Side chain swaps in a minibinder against bacterial RQC P-site tRNA stabilizing factor

The target is the bacterial RQC P-site tRNA stabilizing factor.

Target sequence: MRLDLFLKISRLVKRRAVARTLCDAGKVLVNGQSARPARAVRPGDRLTLQFPSRSIELEVLAIPAAARKPGAGEEPYRITQEKQISGESDL

Starting binder sequence: PSAKEVVEDIIKNMKKVLAGSPDEQFYVNRLEVGLKEKDVNILKDAKENIMYDLKDEAKTKKDKKTAKKVEKLLKELIKAVKKMNQ

Structure prediction before any mutation:
Amino acid sequence: MRLDLFLKISRLVKRRAVARTLCDAGKVLVNGQSARPARAVRPGDRLTLQFPSRSIELEVLAIPAAARKPGAGEEPYRITQEKQISGESDL
Amino acid sequence: PSAKEVVEDIIKNMKKVLAGSPDEQFYVNRLEVGLKEKDVNILKDAKENIMYDLKDEAKTKKDKKTAKKVEKLLKELIKAVKKMNQ
């Protein structure tokens, strides 16, 4: 699955344009390397997402095959680290 | 043409531009689920994502013409499914 599509379908971002902007800014790492929006993502890949207010590290568990239920507890990823980014988060 | 035939035409034309894409089968599955469940929102979401990929991957004038044909067929599919839900 394309990285930008995965980020949208997994609800890590709301829109593919946001995913593309993050990728183009080098704010999305796949296995430690900045990645283009079209990069294929696979189970076992590690993603680092550097949002303005937070940074998330996750492992991809599955590639969504079709429909995804809102509010389902089965996310296609596991968050391995999350850090808030603010003037106080560094303390 | 039936809604199923429109889906088959979408898939055929989408493959001309997105051949080798890891997401081709995902889009096929989304269109089939959207038609089977008569879910207009699934089809609208599929259209948005398919058109995003077609815009990004279309490099030639022929690809861009094919992408416009796919967009037209997606609009026809959504319209047909809306009528089924009335």

Every structure and outcome here comes from computer prediction, with nothing measured at the bench.

1. D23A, in a binder loop, together with N49D, in helix 3, is expected to hurt. D23 lies against target M1, R2 and L5 and hydrogen bonds to the R2 backbone, whereas alanine only grazes L5. D49 forms salt bridges with target K8 and R16, which looks favorable, so the lost loop contacts are the likelier cost. The starting design stays.

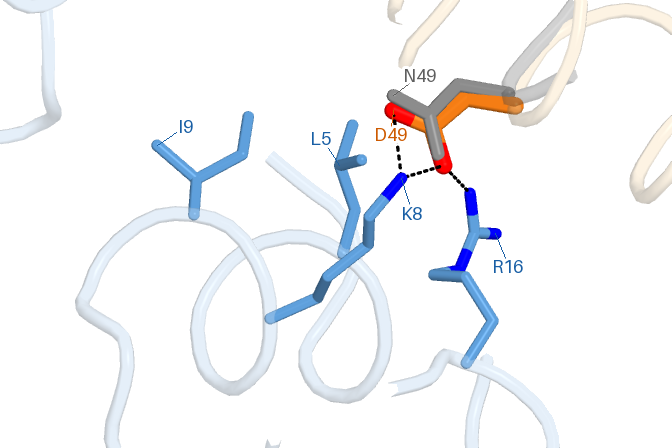
N49D beside target L5, K8, I9 and R16, with the old side chain gray, the new one orange and target residues blue. Here and below, any dashes link polar atoms that lie close in one sampled model; a bond that most other predictions lack is treated as absent in the text.

2. Pairing D23V in the loop with V33Y in helix 2 is also expected to hurt. The tyrosine reaches target A67, R68 and K69, and binder R30 and E37 gain contacts nearby. However, valine cannot keep the hydrogen bond to the target R2 backbone, binder P22 leaves target M1, and binder F26 leaves target L5 and A65. Gains at the edge apparently fail to cover these losses, and neither swap is kept.

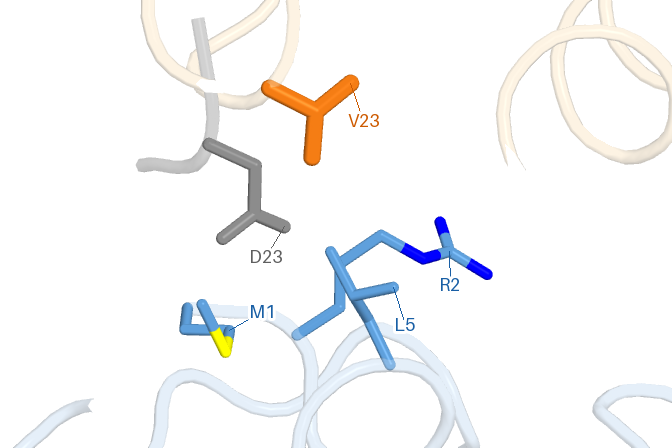
D23V with target M1, R2 and L5.

3. E48D and N49Y, neighbors in helix 3, are expected to hurt badly. Beforehand, E48 forms a salt bridge with target K8, and N49 sits among target L5, K8 and R16. The variant cannot be placed reliably on the target, so there are no new contacts to read. A shorter acid may miss the lysine, or the ring may crowd the site. Both are dropped.

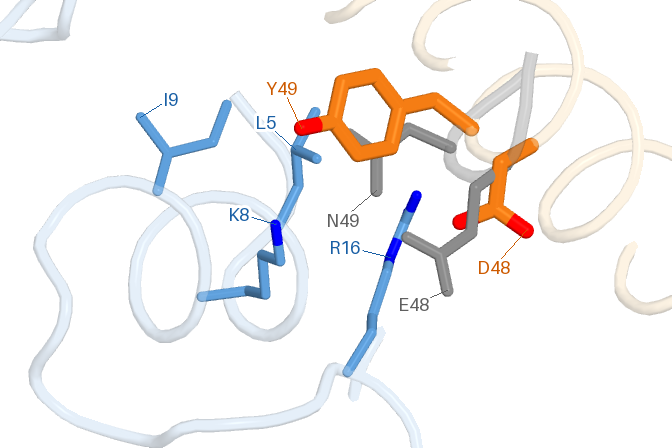
N49Y and E48D near target L5, K8, I9 and R16.

4. The combination of F26Y and E37A in helix 2 with Y52E in helix 3 is expected to hurt a great deal, and is discarded. F26 normally covers target M1, L5, I9, A65 and A66, Y52 hydrogen bonds to target D4 and R20, and E37 has no consistent partner. No trustworthy complex emerges for the variant. Repulsion between E52 and target D4 is one possibility, but the swaps cannot be separated.

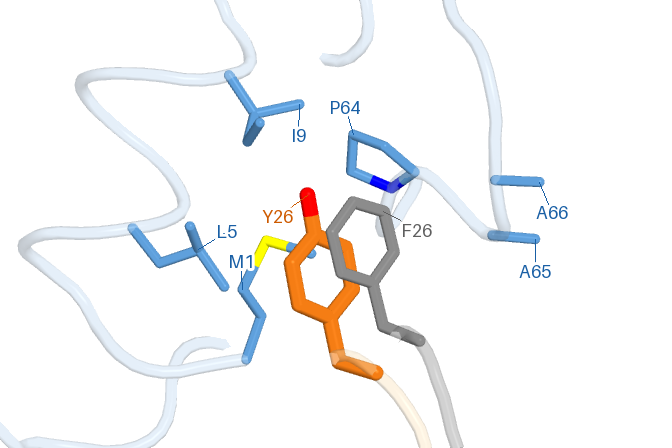
F26Y, overlaid on the earlier design's pose, with target M1, L5, I9 and P64 to A66.

5. E48V plus D53K, both in helix 3, is expected to hurt severely. The original acids pair with target K8 (from E48) and target R2 and R16 (from D53). The variant's placement is uncertain, though removing one negative charge and reversing another plausibly suits this basic surface poorly. The starting design remains the best design so far.

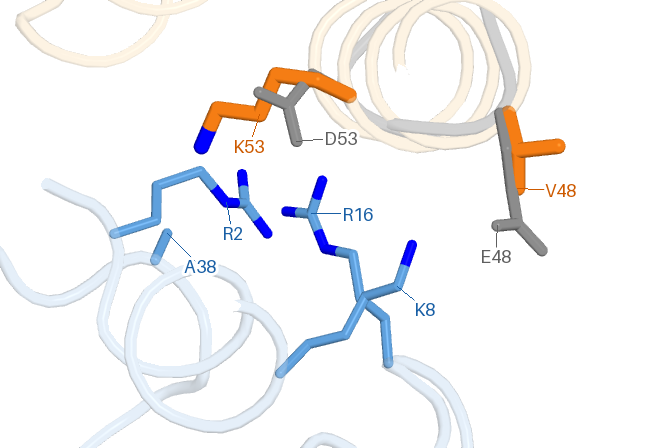
D53K and E48V, overlaid on the earlier design's pose, with target R2, K8 and R16.

6. Y27H and R30V, both in helix 2, are expected to help. Y27 rests on target L5 and hydrogen bonds to target R16, while H27 only brushes L5. V30 touches target A66 as the arginine did. These contacts do not explain the gain, although shedding a positive charge near a basic target might contribute. This variant becomes the best design so far.

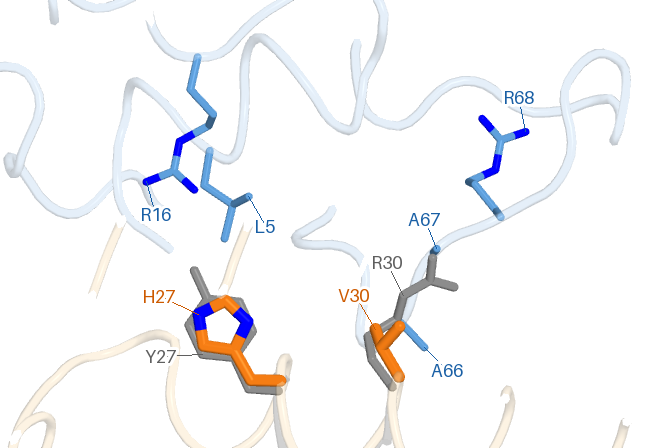
R30V and Y27H with target L5, R16, A66, A67 and R68.

7. V30Q in helix 2, made with N49D in helix 3, is expected to help. Glutamine keeps the contact with target A66 and extends to A67, hydrogen bonding to its backbone. D49 stays against target L5 and trades a hydrogen bond to K8 for salt bridges with K8 and R16, while binder D45 loses its bridge to target K8. Both swaps carry forward. Since N49D also appears in variant 1, D23A looks more like the problem there.

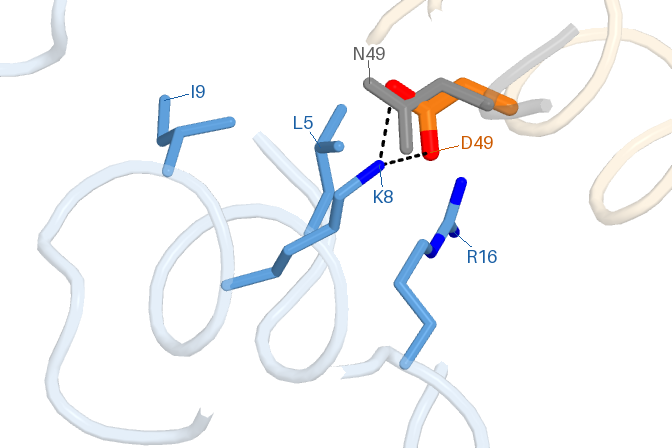
N49D among target L5, K8, I9 and R16.

8. N29S in helix 2 and D56Q in helix 3 are together expected to hurt substantially. In the best design so far, N29 hydrogen bonds to the backbone of target A65, which the shorter serine hardly reaches. D56 has salt bridges with target R2 and R20, and neutral glutamine manages only a hydrogen bond to R20. Either loss could matter, and neither swap is retained.

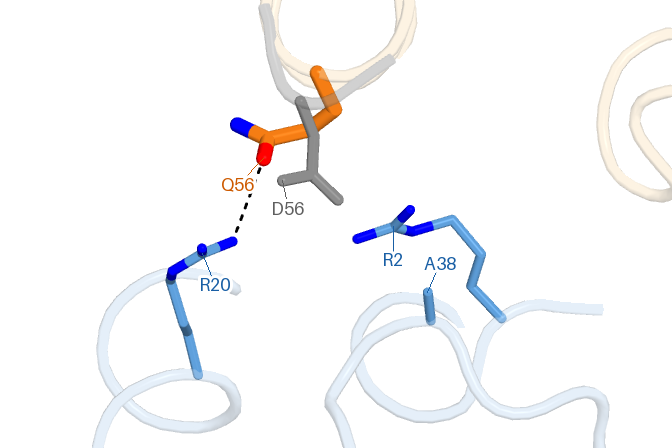
D56Q with target R2, R20 and A38.

9. A variant carrying N29M in helix 2 and E48F in helix 3 is expected to hurt badly. The hydrogen bond to target A65 and the salt bridge to target K8 disappear, and the hydrophobic replacements make only glancing contact. They seem to give up polar interactions without burying enough surface in return. The variant is set aside.

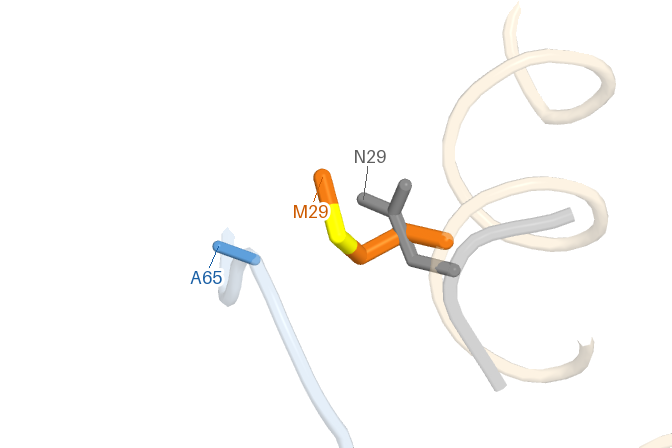
N29M next to target A65.

10. K4E in helix 1, P22E in the loop and F26Y in helix 2 are expected to make little difference. Binder position 4 has no regular target contact either way. E22 hydrogen bonds to the backbone of target M1, where proline simply rested. Y26 keeps the ring's packing and adds a hydrogen bond to the target A67 backbone, and binder D45 regains target K8. The extra contacts bring no clear benefit, so the swaps are not adopted.

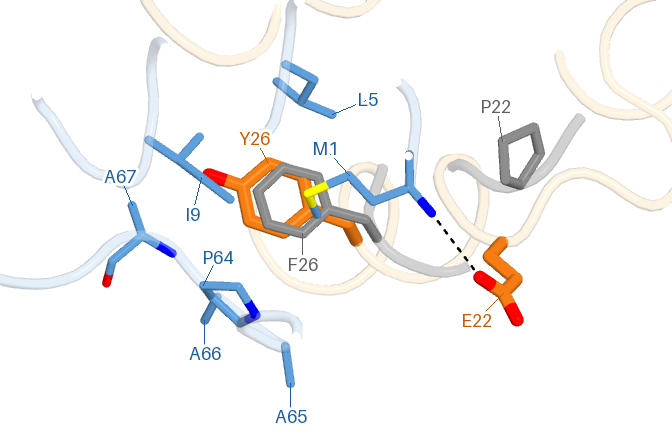
F26Y and P22E with target M1, L5, I9 and P64 to A67.

11. F26Y with N29F, both in helix 2, is expected to hurt greatly. F29 leans on target A66 but cannot make asparagine's hydrogen bond to A65. Y26 loses touch with target A67, and binder Q30 loses its bond to that residue's backbone. Because F26Y is tolerated in variant 10, N29F is the stronger suspect. Neither is kept.

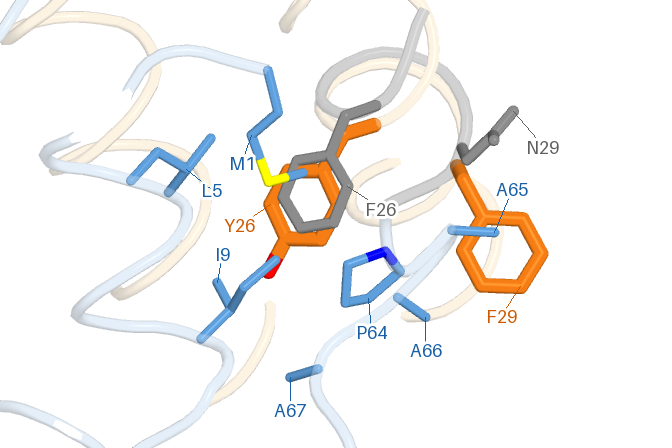
F26Y and N29F facing target M1, L5, I9 and P64 to A67.

12. In helix 3, E48I and Y52A are expected to hurt. Isoleucine gives up the salt bridge to target K8 and finds no lasting substitute. Alanine still touches target R16, but lacks the reach and the hydroxyl to hydrogen bond with target D4 and R20. The lost polar contacts probably account for the result, and both swaps are dropped.

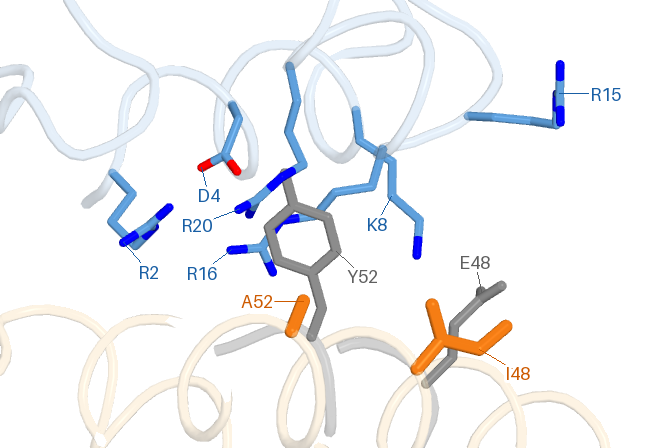
Y52A and E48I with target D4, K8, R16 and R20.

13. V17I in helix 1, E57V in helix 3 and V70A in helix 4 are expected to help. Binder positions 17 and 70 make no stable target contact before or after. V57 gives up a salt bridge with target R2, and binder D23 stops packing against that arginine. The contacts offer no explanation, and an effect on the binder's own fold is only a guess. All three swaps enter the best design so far.

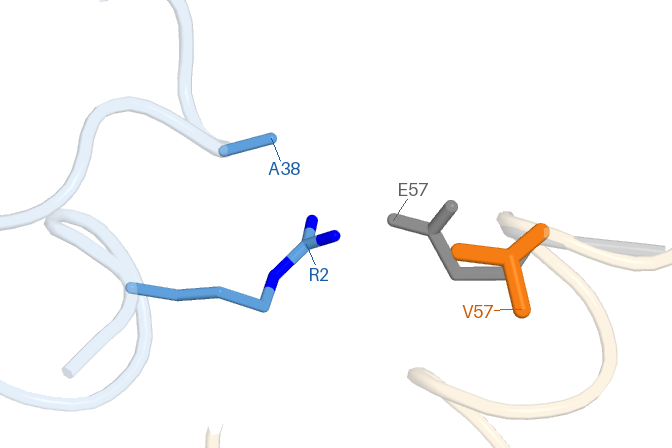
E57V with target R2 and A38.

14. Combining F26Y in helix 2 with D45T and D53N in helix 3 is expected to hurt. Y26 loses contact with target A67, while binder position 45 only skims target K8 in either form. D53 has salt bridges with target R2 and R16, and asparagine keeps just a hydrogen bond to R16. Since the two are similar in shape, the missing charge is a plausible cause. None of these carries forward.

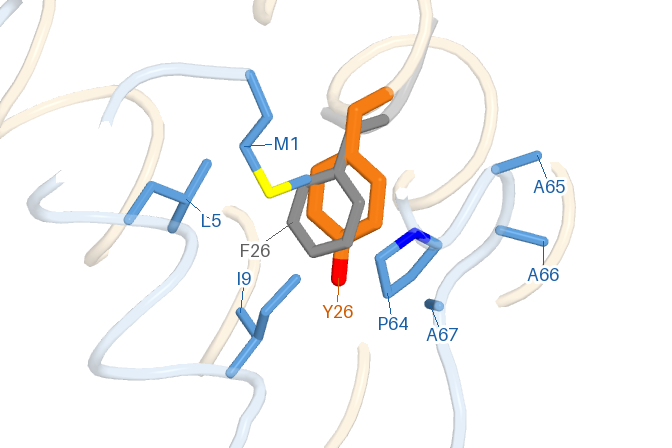
F26Y against target M1, L5, I9 and P64 to A67.

15. D23S in the loop and D53A in helix 3 are expected to hurt severely, and are rejected. They replace the side chain that bonds to the target R2 backbone and one that pairs with target R2 and R16. The prediction settles on no dependable arrangement, perhaps because the loop and the helix loosen their hold on that region at once.

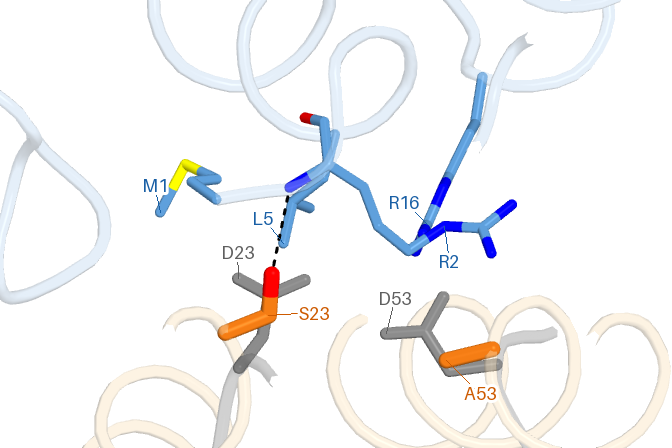
D23S and D53A with target M1, R2, L5 and R16.

16. The helix 2 swaps F26V and N29S are expected to hurt a lot. Valine keeps target M1 and A66 but leaves L5, I9, A65 and A67, and serine loses the A65 backbone bond. Binder Q30, Y52 and D56 also lose polar links to target A67, D4 and R20, respectively, suggesting that the binder sits differently with these smaller residues. The best design so far is unchanged.

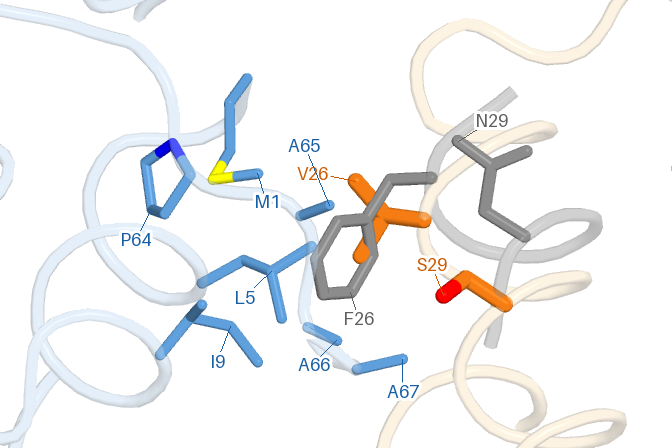
F26V and N29S with target M1, L5, I9 and P64 to A67.

17. N29S alongside Q30E in helix 2 is expected to hurt heavily. S29 scarcely meets target A65, and E30 touches target A67 without bonding to its backbone. A side chain amide can donate a hydrogen bond to a backbone carbonyl, whereas a carboxylate cannot, which may matter here. A new salt bridge from binder E48 to target R15 does not rescue the variant, and it is discarded.

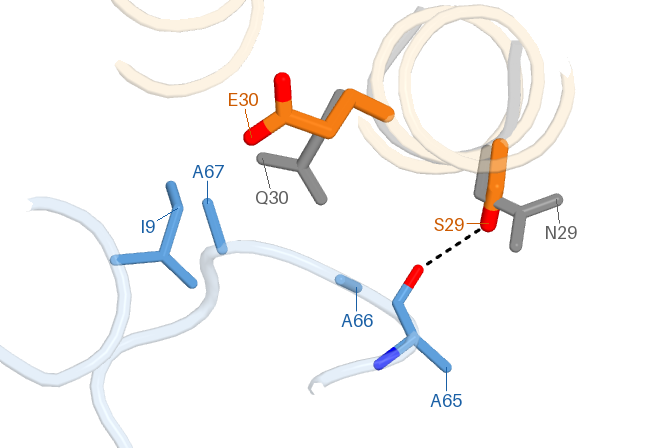
Q30E and N29S near target I9, A65, A66 and A67.

18. F26W and N29Y in helix 2, with E48D in helix 3, are expected to hurt badly. The swaps alter the ring on the target's hydrophobic patch, the partner of target A65 and a partner of target K8. With no credible placement for the variant, crowding by the larger rings and the acid's shorter reach remain conjectures. None is kept.

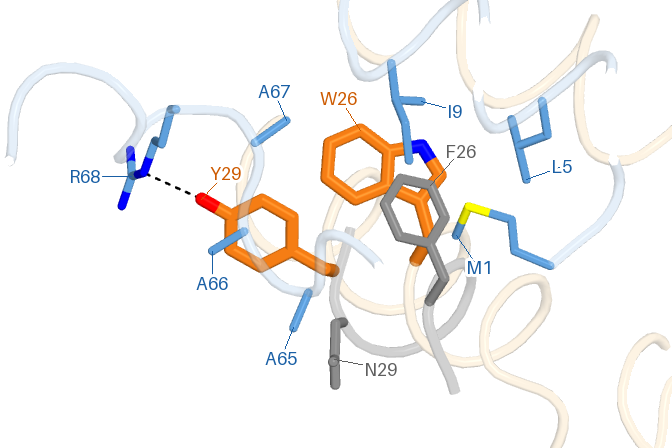
F26W and N29Y with target M1, L5, I9 and A65 to R68.

19. D23G in the loop plus D56S in helix 3 is expected to hurt greatly. Glycine abandons the contacts with target M1, R2 and L5, and may make the loop floppier. Serine offers a hydrogen bond to target R2 in place of salt bridges with R2 and R20, and binder Y52 also loses its bond to target R20. Both swaps are dropped.

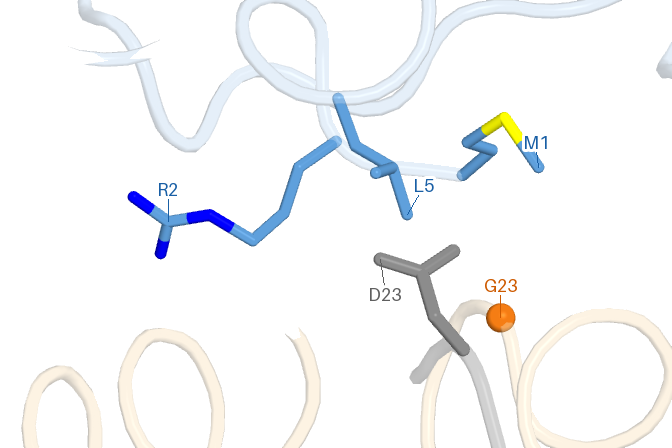
D23G with target M1, R2 and L5.

The best design overall is variant 13, which carries V17I, Y27H, R30Q, N49D, E57V and V70A relative to the start. It is predicted to be a far better binder than the starting design, and its interface is modelled with confidence.

Final binder sequence: PSAKEVVEDIIKNMKKILAGSPDEQFHVNQLEVGLKEKDVNILKDAKEDIMYDLKDVAKTKKDKKTAKKAEKLLKELIKAVKKMNQ

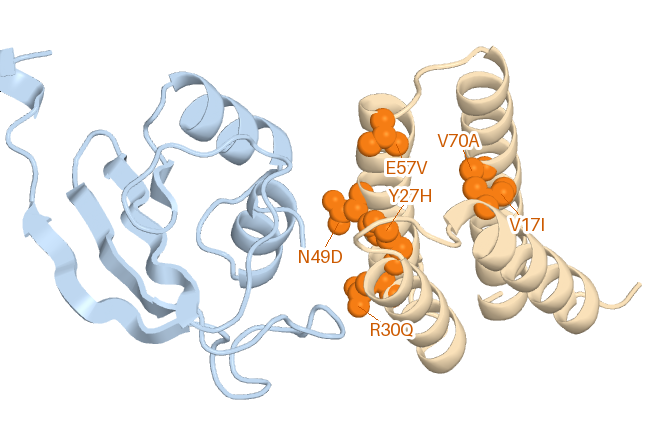
The whole final complex, with the target pale blue, the binder pale orange and side chains that differ from the start as orange spheres.

The predictions favor an acidic face on binder helix 3, matched to the target's basic residues. Binder E48 pairs with target K8, D49 with K8 and R16, D53 with R2 and R16, and D56 with R2 and R20. Among them, binder Y52 supplies a ring against target R16 and hydrogen bonds to target D4 and R20. Not every salt bridge is needed, since binder E57 is replaced in a variant that improves.

On binder helix 2, they favor phenylalanine at 26, spanning target M1, L5, I9 and A65 to A67. Tyrosine there is tolerated in one combination but is never part of a gain. The target's alanines offer only backbone for hydrogen bonding, which appears to suit the binder amides N29 and Q30. Binder E37 adds a salt bridge to target R68, and in the loop, binder D23 holds the target R2 backbone while resting on M1 and L5.

The predictions argue against replacing binder D23 or N29, shortening or neutralizing E48, removing the negative charge at 53 or 56, losing the ring at 26 or 52, and putting a bulky ring at 49. Every variant with such a change is expected to hurt, although the swaps always come in groups, so the case for any single position is an inference from the pattern.